Engineer: Which surface of the target, a PPC domain-containing protein, does this antibody Fv cover?

Target: MDYKRMKDILVIRVDRGEELIRNIEEVCKKENVQSGIIFGLGAVSKCIMGVFHVEEQKYYKNEMEGVFEITNLTGNVSRKDGEVYLHLHITLGDEKGNAFGGHCNEAWISATSEIFIITSEEVLDREFNSKVGLNTLKFS

Starting Fv: VH: QVQLVQSGAEVKKPGASVKVSCKAFGYRFRLHDIHWVRQAPGQGLEWVGWIKADFGITRYAQKFQGRVTMTRDTSISTAYMELSRLRSDDTAVYYCARDSTDVKDKDKDYWGQGTMVTVSS VL: DIQMTQSPSSVSASVGDRVTIACQASQSVRNFLNWYQQRPGKAPQLLIYKASNLVSGVPSRFSGSGSGTDFTLTINSLQPEDFATYYCQQRKGGSNTFGGGTKLEIK

Structure prediction before any mutation:
């Protein structure tokens, strides 16, 4: 993995064999990112994604293995109890044009991945919301 | 191949605390929640709470609020349940259990062997 | 919290019989209801999730039905290994409540 800061934008290249979420988190920690918007694309061979069922407060996770394009990686970075908190959703495409998506837990890069983070110095906090069972954005 | 192995039986006095461990084998610990369920001798099942292994988010049954703390250590794939201010009616077998989160499988649940906690004066 | 009422508390039956166990929630849990079997001296085991879905490896003589507040576990053509205690559990809203249990005994 390598990255570059362009003023308020971080540009990250995650390399073959590296895990996407851990590398984005590492850059956000090293650069002390307080809040930001994340976009990306690339290729993966293995991905763990999930869908949260609010009425059970439970993630249902799906392990994907194969040859996939990352057609969309979208999310944000914020803080929870002073720690970096990533919230990323991913969409994968296969050679037949099928799409598979969810909350991204892990993604293993098979060729390259290119990630842009538009950062802000403003702190964006999260708090646990027991009504839904998730760490939701806190505005106060 | 999936297995939950709990710590051994404990005898405690009223007012003490107990911490039961649940070590997971054979699966990706971060991907599944751990539930804690107890059963007093001759009685039914009682849900104590759950912990989400990934972020450590917990939910406790109202009866145990303020007395129970659930934690985990993802580096050793182990969940913990600590119950404080023990009373004689906390005497029970305490189970940890893992739910299925695989949307493609009809996975059965997996339960630890249970940990007997006896509270006696 | 959502309270779960199981009936009967016990039932006597013979091998080959059909048995029905009822579970009622104090408010709607939609289909977020599980059924568990517990044999003496053993940990519980999930039989049915989301009211009607059999766990892999559970015999087809077990079935679940219902939604909302009223649920039924049916065991068709009882076998010797089916004599156990059965629990329903609601799973709505992240707070999980068990019913009081139904002990199924050999007649």
């Amino acid at each position: 993995m390598d990255y570059k800061r362009m003023k308020d934008i971080l540009v990250i290249r995650v390399d073959r064999g590296e895990e996407l979420i851990r590398n984005i988190e590492e850059v956000c920690k090293k650069e002390n990112v307080q809040s930001g918007i994340i976009f990306g694309l690339g290729a993966v061979s293995k991905c763990i994604m999930g869908v949260f069922h609010v009425e059970e407060q439970k993630y249902y996770k799906n392990e994907m293995e194969g040859v996939f394009e990352i057609t969309n990686l979208t999310g944000n970075v914020s803080r929870k109890d002073g720690e970096v908190y990533l919230h990323l959703h991913i969409t994968l495409g296969d050679e037949k044009g099928n799409a598979f998506g969810g909350h991204c837990n892990e993604a293993w890069i098979s060729a390259t991945s290119e990630i842009f983070i538009i950062t802000s110095e403003e702190v964006l906090d999260r708090e646990f919301n027991s009504k839904v069972g998730l760490n939701t954005l806190k505005f106060s | 191949q999936v297995q939950l192995v709990q710590s051994g039986a404990e005898v405690k006095k009223p007012g003490a605390s107990v911490k039961v461990s649940c070590k997971a084998f054979g699966y990706r610990f971060r991907l599944h929640d751990i539930h804690w369920v107890r059963q007093a001798p001759g009685q039914g099942l009682e849900w104590v709470g759950w912990i989400k292994a990934d972020f450590g988010i917990t939910r406790y049954a109202q009866k145990f609020q303020g007395r129970v703390t659930m934690t985990r250590d993802t580096s050793i794939s182990t969940a913990y349940m600590e119950l404080s201010r023990l009373r004689s009616d906390d005497t029970a077998v305490y189970y940890c259990a893992r739910d299925s989160t695989d949307v493609k499988d009809k996975d059965k649940d997996y339960w630890g062997q249970g940990t007997m906690v006896t509270v006696s004066s | 919290d959502i309270q779960m009422t199981q009936s009967p508390s016990s039932v006597s039956a013979s091998v080959g019989d059909r048995v029905t166990i009822a579970c009622q929630a104090s408010q709607s849990v939609r289909n977020f209801l599980n059924w568990y079997q517990q044999r003496p001296g053993k940990a519980p085991q999930l039989l049915i999730y989301k009211a009607s879905n059999l766990v892999s490896g559970v015999p087809s003589r077990f079935s679940g039905s219902g939604s909302g507040t009223d649920f039924t576990l049916t065991i068709n053509s009882l076998q010797p290994e089916d004599f156990a205690t059965y629990y329903c559990q609601q799973r709505k809203g992240g707070s999980n409540t068990f019913g009081g249990g139904t002990k199924l005994e050999i007649k």

Analyst: Mainly the strands and loop from Glu55 to Glu63, along with Ile48, Tyr85, Asn105, Glu106 and a patch around Phe128. Numbering is sequential along each chain. Every structure and outcome here is computed, not measured.

Engineer: With the start as the reference, what happens with VH D33L plus VL G94K?

Analyst: VH Asp33 grazes target Lys58, and VL Gly94 lightly touches target Glu55, Glu56 and Gln57. The pair is predicted to impair binding severely. No reliable pose emerges, so contacts cannot explain the loss or assign it to either mutation.

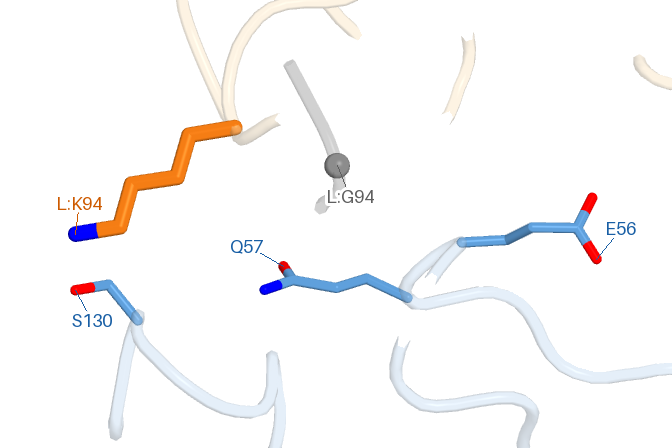
VL G94K is overlaid on the earlier pose, with the old residue gray, the new one orange, and target Glu56, Gln57 and Ser130 blue. These views use one predicted model apiece and draw its polar contacts as dashes; some don't hold up in repeat predictions, and the text doesn't count them.

Engineer: What about VH R28Y?

Analyst: VH Arg28 forms a salt bridge with target Glu106 but lies near the positive Lys46. Predicted binding is about unchanged, so the reference stays. Tyrosine packs against target Ile48 and Glu106 and hydrogen-bonds to the latter, apparently an even trade.

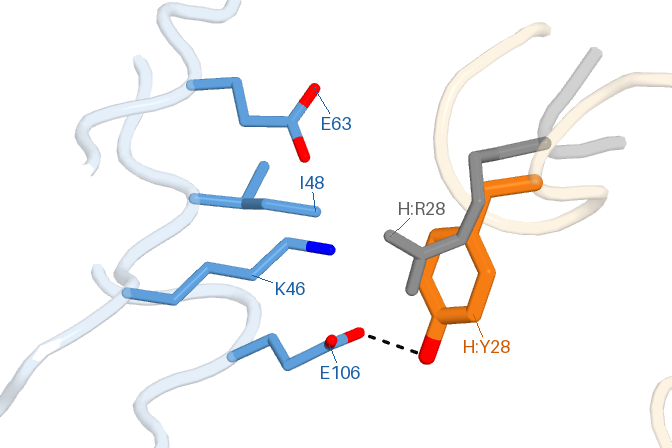
VH R28Y is shown with target Lys46, Ile48, Glu63 and Glu106.

Engineer: And VH W50R?

Analyst: Trp50, in CDR-H2, only brushes target Gln57. Replacing it is predicted to impair binding greatly, and leaves no dependable pose. The tryptophan may support the antibody's own loops in a way a charged side chain cannot.

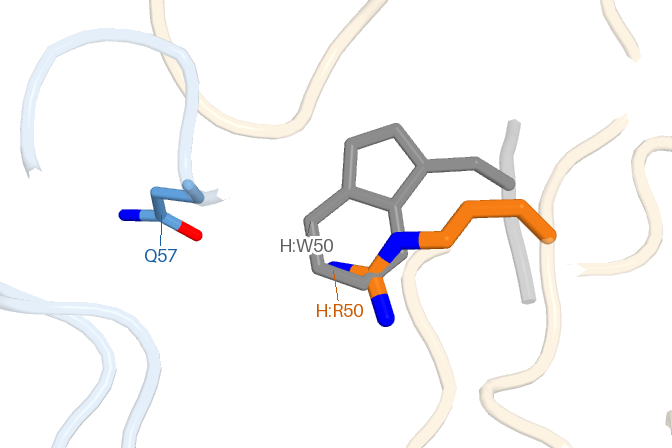
VH W50R is shown beside target Gln57.

Engineer: How does VH D102F fare?

Analyst: Asp102, in CDR-H3, has marginal contact with target Lys61. This mutation is predicted to improve binding greatly, and the design becomes the reference. Phenylalanine lies against target Ile48, Lys61 and Asn62. Its ring probably covers the isoleucine and the lysine's hydrocarbon stem, nonpolar surface poorly suited to aspartate.

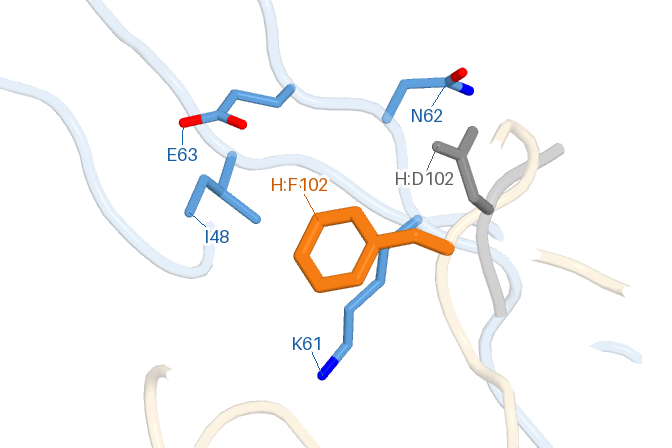
VH D102F is shown with target Ile48, Lys61, Asn62 and Glu63.

Engineer: What about VH F55E with VL R30K?

Analyst: VH Phe55 rests on target Tyr85, while VL Arg30 forms a salt bridge with target Glu55. Together the mutations are predicted to improve binding, and both carry forward. The new VH glutamate still packs against target Tyr85 and adds hydrogen bonds to it and Asn135, while the VL lysine keeps the salt bridge. The added bonds may help, but neither mutation is isolated.

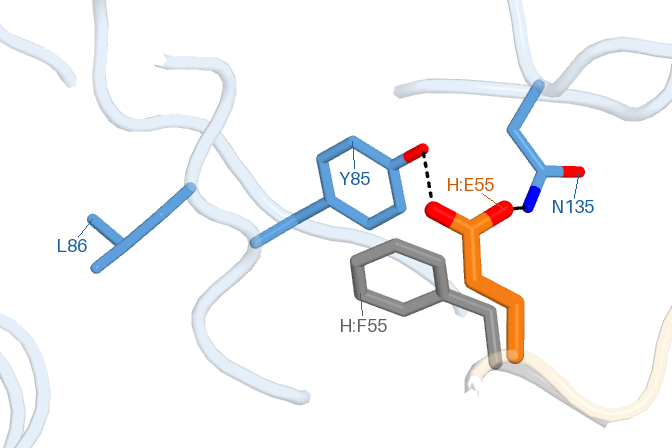
VH F55E is shown with target Tyr85, Leu86 and Asn135.

Engineer: And VL K92R?

Analyst: Lys92, in CDR-L3, scarcely reaches target Glu55. Modelled binding holds level, and the reference stands. Arginine gains a salt bridge to that glutamate, perhaps worth little because VL Lys30 already pairs with it.

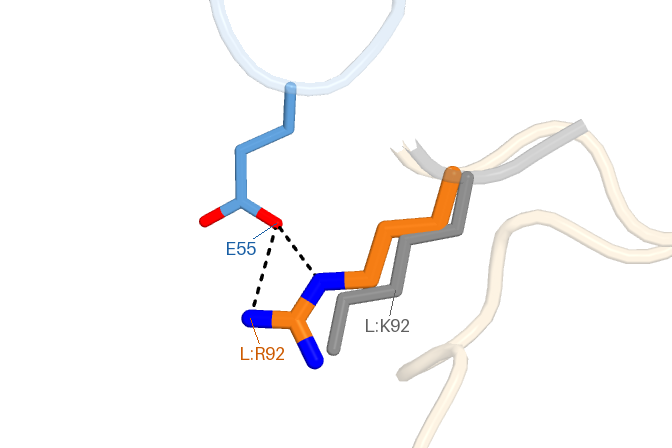
VL K92R is shown beside target Glu55.

Engineer: What do VH K106L and VL S95L do together?

Analyst: Neither original residue has a stable target contact. The combination is predicted to improve binding and becomes the reference. VH Leu106 settles against target Tyr60, while VL Leu95 stays off the target and VL Lys50 loses its salt bridge to target Glu56. Leucine against an aromatic ring is a plausible gain, though the credit cannot be divided.

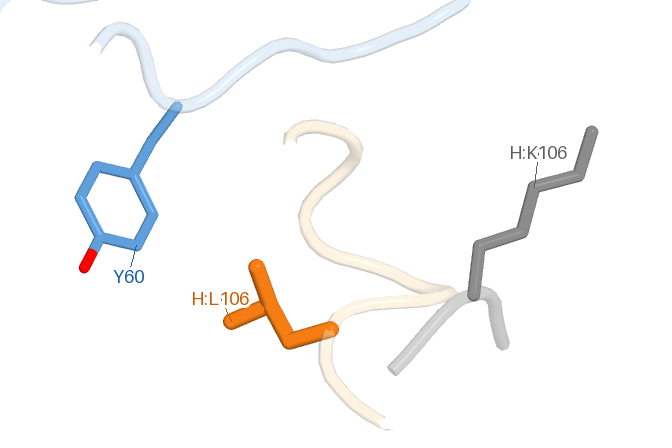
VH K106L is shown beside target Tyr60, with the old binder overlaid on the new pose.

Engineer: How about VH I57V with VL G94Y?

Analyst: VH Ile57 sits against target Phe128 and Asn135, and VL Gly94 skims target Glu55 through Gln57. These mutations are predicted to impair binding and are dropped. Valine keeps only Phe128. Tyrosine meets Gln57, but VH Lys52 and Arg59 lose their hydrogen bonds to that residue. Either reduced packing or crowding could be responsible.

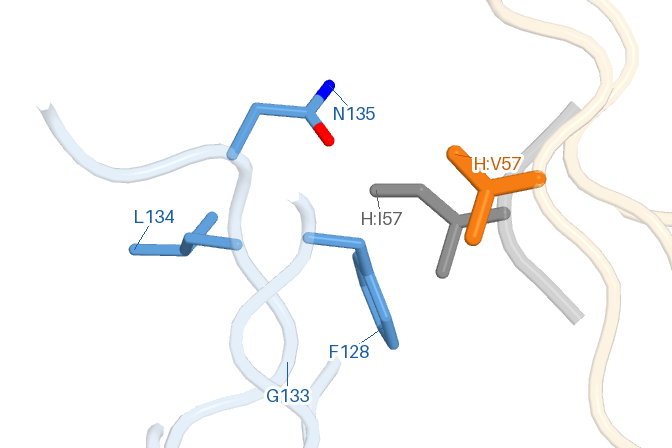
VH I57V is shown with target Phe128, Gly133, Leu134 and Asn135.

Engineer: And VL G94K alone?

Analyst: The glycine makes the same light contacts, and exchanging it is predicted to impair binding. Lysine reaches the backbone of target Ser130 and packs against Lys131, so added contacts are no guarantee. Every design replacing this glycine falls behind, suggesting the loop needs its small size or flexibility.

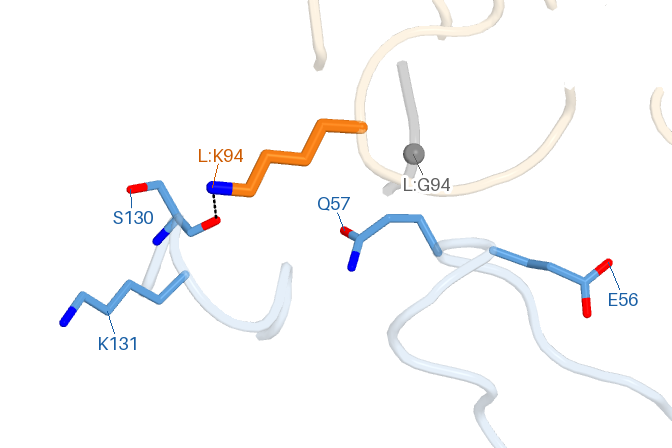
VL G94K is shown with target Glu56, Gln57, Ser130 and Lys131.

Engineer: What does VH A53P do?

Analyst: Ala53, in CDR-H2, makes no lasting contact with the target. Proline is predicted to improve binding and joins the reference. It makes none either, though VL Lys50 regains its salt bridge to target Glu56. Local contacts do not explain the gain; proline may stiffen the loop in a useful shape.

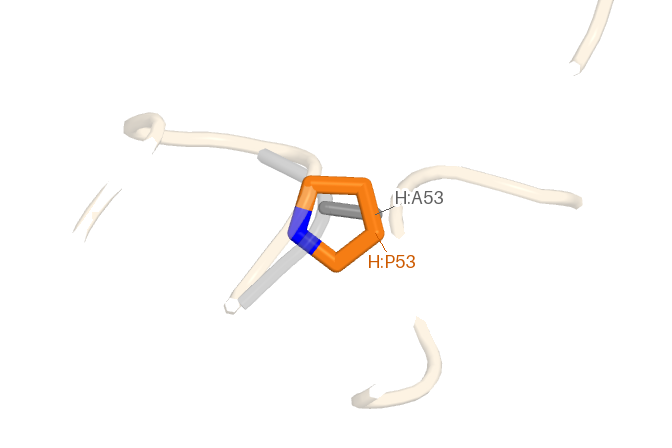
VH A53P is shown with no target residue close enough to draw.

Engineer: What about VL K30R with VL K92F?

Analyst: VL Lys30 packs and pairs with target Glu55, which VL Lys92 only grazes. Expected binding is much the same, so neither is kept. Arginine retains the salt bridge and phenylalanine takes over the packing, which may simply redistribute the same job.

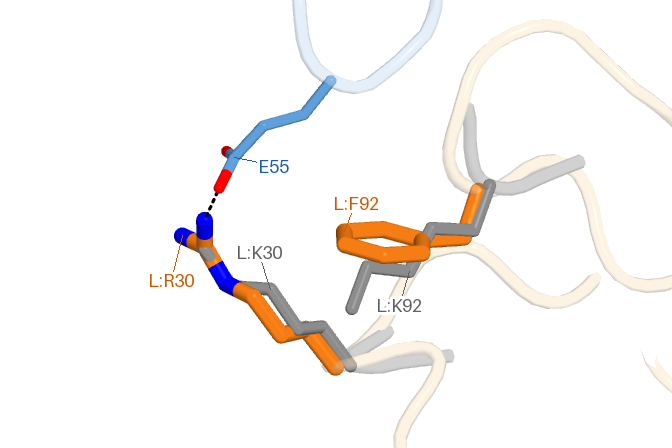
VL K30R and K92F are shown beside target Glu55.

Engineer: And VH L31I?

Analyst: Leu31, in CDR-H1, touches target Ile48 and Asn105, and its backbone hydrogen-bonds to target Lys61. The prediction shows no real change in binding, and leucine stays. Isoleucine preserves those contacts despite shifts elsewhere, so a similar nonpolar side chain seems sufficient.

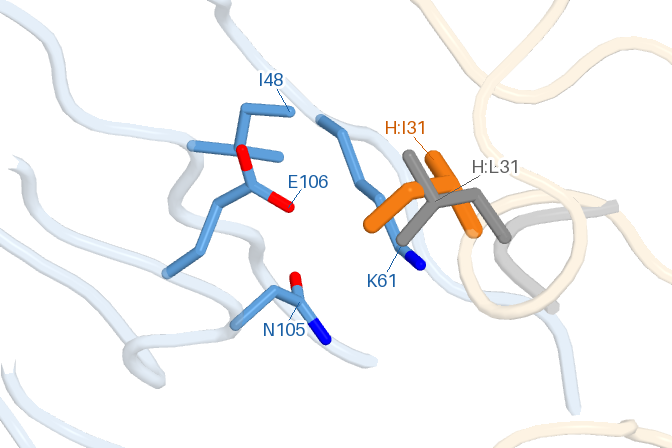
VH L31I is shown with target Ile48, Lys61, Asn105 and Glu106.

Engineer: How does VH S100R fare?

Analyst: Ser100, in CDR-H3, hydrogen-bonds to target Lys58 through both backbone and side chain. Arginine is predicted to impair binding. Only the backbone bond survives, and nearby VH residues lose contacts with target Tyr59, Tyr60 and Asn62. A bulky positive group beside lysine probably unsettles the loop.

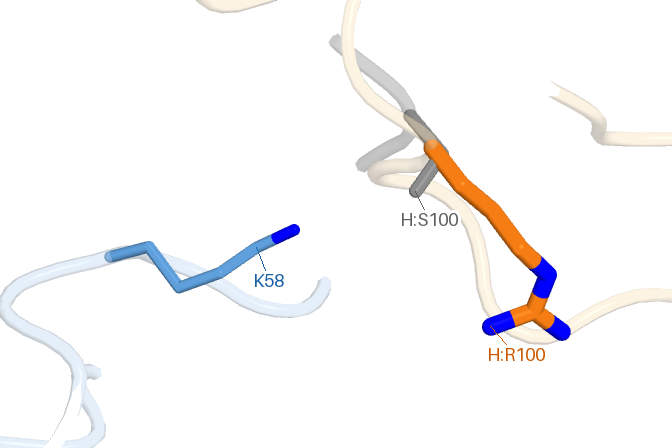
VH S100R is shown beside target Lys58.

Engineer: What happens with VL R91D plus VL G93N?

Analyst: VL Arg91 lies near the like-charged target Lys58, and VL Gly93 bonds backbone to backbone with target Glu55. The pair is predicted to impair binding sharply. Asparagine keeps that bond, but aspartate now sits near the negative target Glu56. The salt bridges from VH Asp99 to target Lys58 and from VL Lys50 to target Glu56 disappear. Charge reversal may disrupt this network, although the glycine replacement could also contribute.

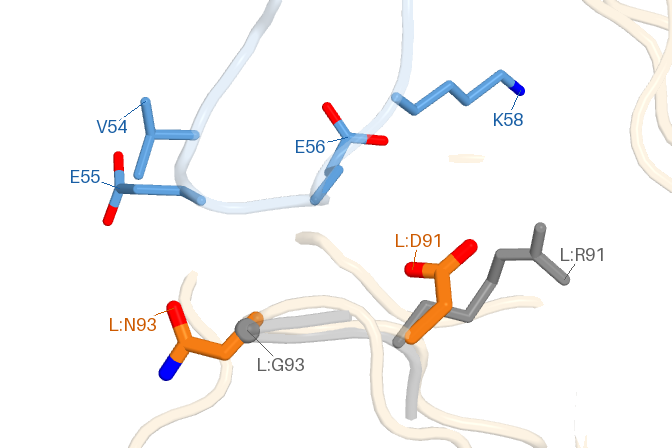
VL R91D and G93N are shown with target Val54, Glu55, Glu56 and Lys58.

Engineer: And VH V103P?

Analyst: Val103, in CDR-H3, contacts target Tyr60 and Asn62 and shares a backbone hydrogen bond with target Lys61. This mutation is predicted to impair binding severely. Proline retains only the Tyr60 contact. It has no backbone NH to donate, which likely breaks the pairing with the target strand.

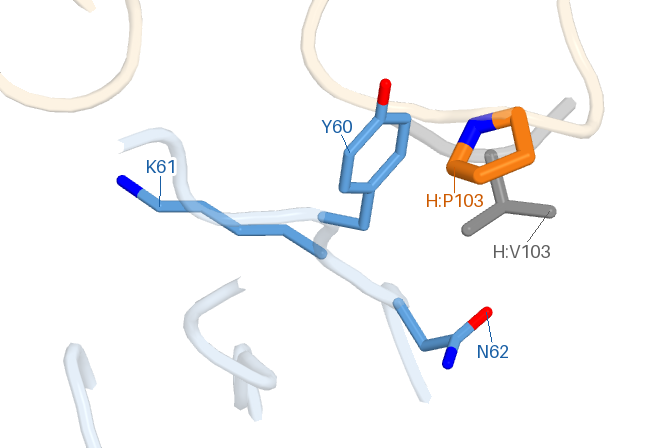
VH V103P is shown with target Tyr60, Lys61 and Asn62.

Engineer: What about VH L31K with VH L106G?

Analyst: VH Leu31 covers target Ile48 and Asn105, and VH Leu106 covers target Tyr60. Changing both is predicted to impair binding greatly. Lysine keeps the backbone bond to target Lys61 and gains a salt bridge to target Glu106, but the packing of both leucines is gone. That loss probably outweighs the charge pair, with each mutation's share unknown.

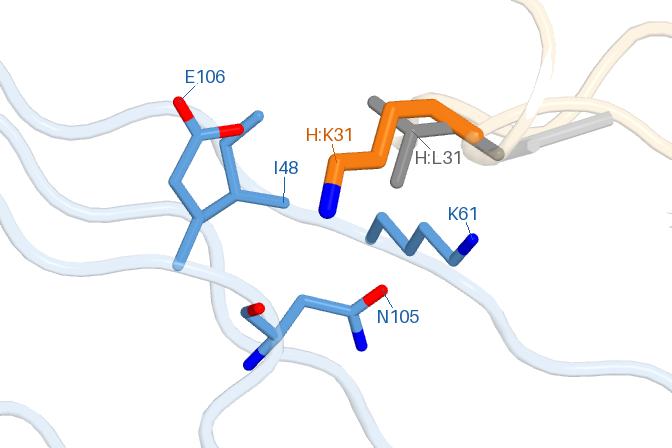
VH L31K is shown with target Ile48, Lys61, Asn105 and Glu106.

Engineer: Which design is best overall?

Analyst: The one carrying VH A53P, F55E, D102F and K106L with VL R30K and S95L. That set is predicted to improve binding greatly over the start, with a confidently modelled interface.

Its sequence: VH: QVQLVQSGAEVKKPGASVKVSCKAFGYRFRLHDIHWVRQAPGQGLEWVGWIKPDEGITRYAQKFQGRVTMTRDTSISTAYMELSRLRSDDTAVYYCARDSTFVKDLDKDYWGQGTMVTVSS VL: DIQMTQSPSSVSASVGDRVTIACQASQSVKNFLNWYQQRPGKAPQLLIYKASNLVSGVPSRFSGSGSGTDFTLTINSLQPEDFATYYCQQRKGGLNTFGGGTKLEIK

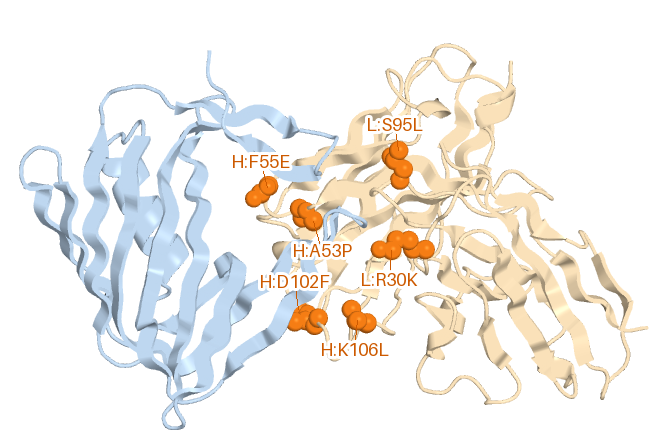
The final complex shows the target in pale blue, the binder in pale orange, and side chains differing from the start as orange spheres.

Engineer: So what does this target want from a binder?

Analyst: The predictions favor a CDR-H3 that pairs with the backbone of target Lys61 through VH Thr101 and Val103, surrounded by nonpolar side chains. The clearest gain is aromatic VH Phe102 over target Ile48 and Lys61, accompanied by leucine or isoleucine at VH 31 and by VH Leu106 on target Tyr60.

Around that core, they favor matched polar partners: VH Asp99 and Ser100 for target Lys58, a positive residue at VL 30 for target Glu55, and VH Arg30 for target Glu106. In CDR-H2, the preferred design has Pro53, with Glu55 bonding to target Tyr85 and Ile57 against target Phe128.

They disfavor proline at VH 103, arginine at VH 50 or 100, and large residues at VL 94. On evidence from paired mutations only, they also argue against removing the leucines at VH 31 and 106 or reversing the charge at VL 91.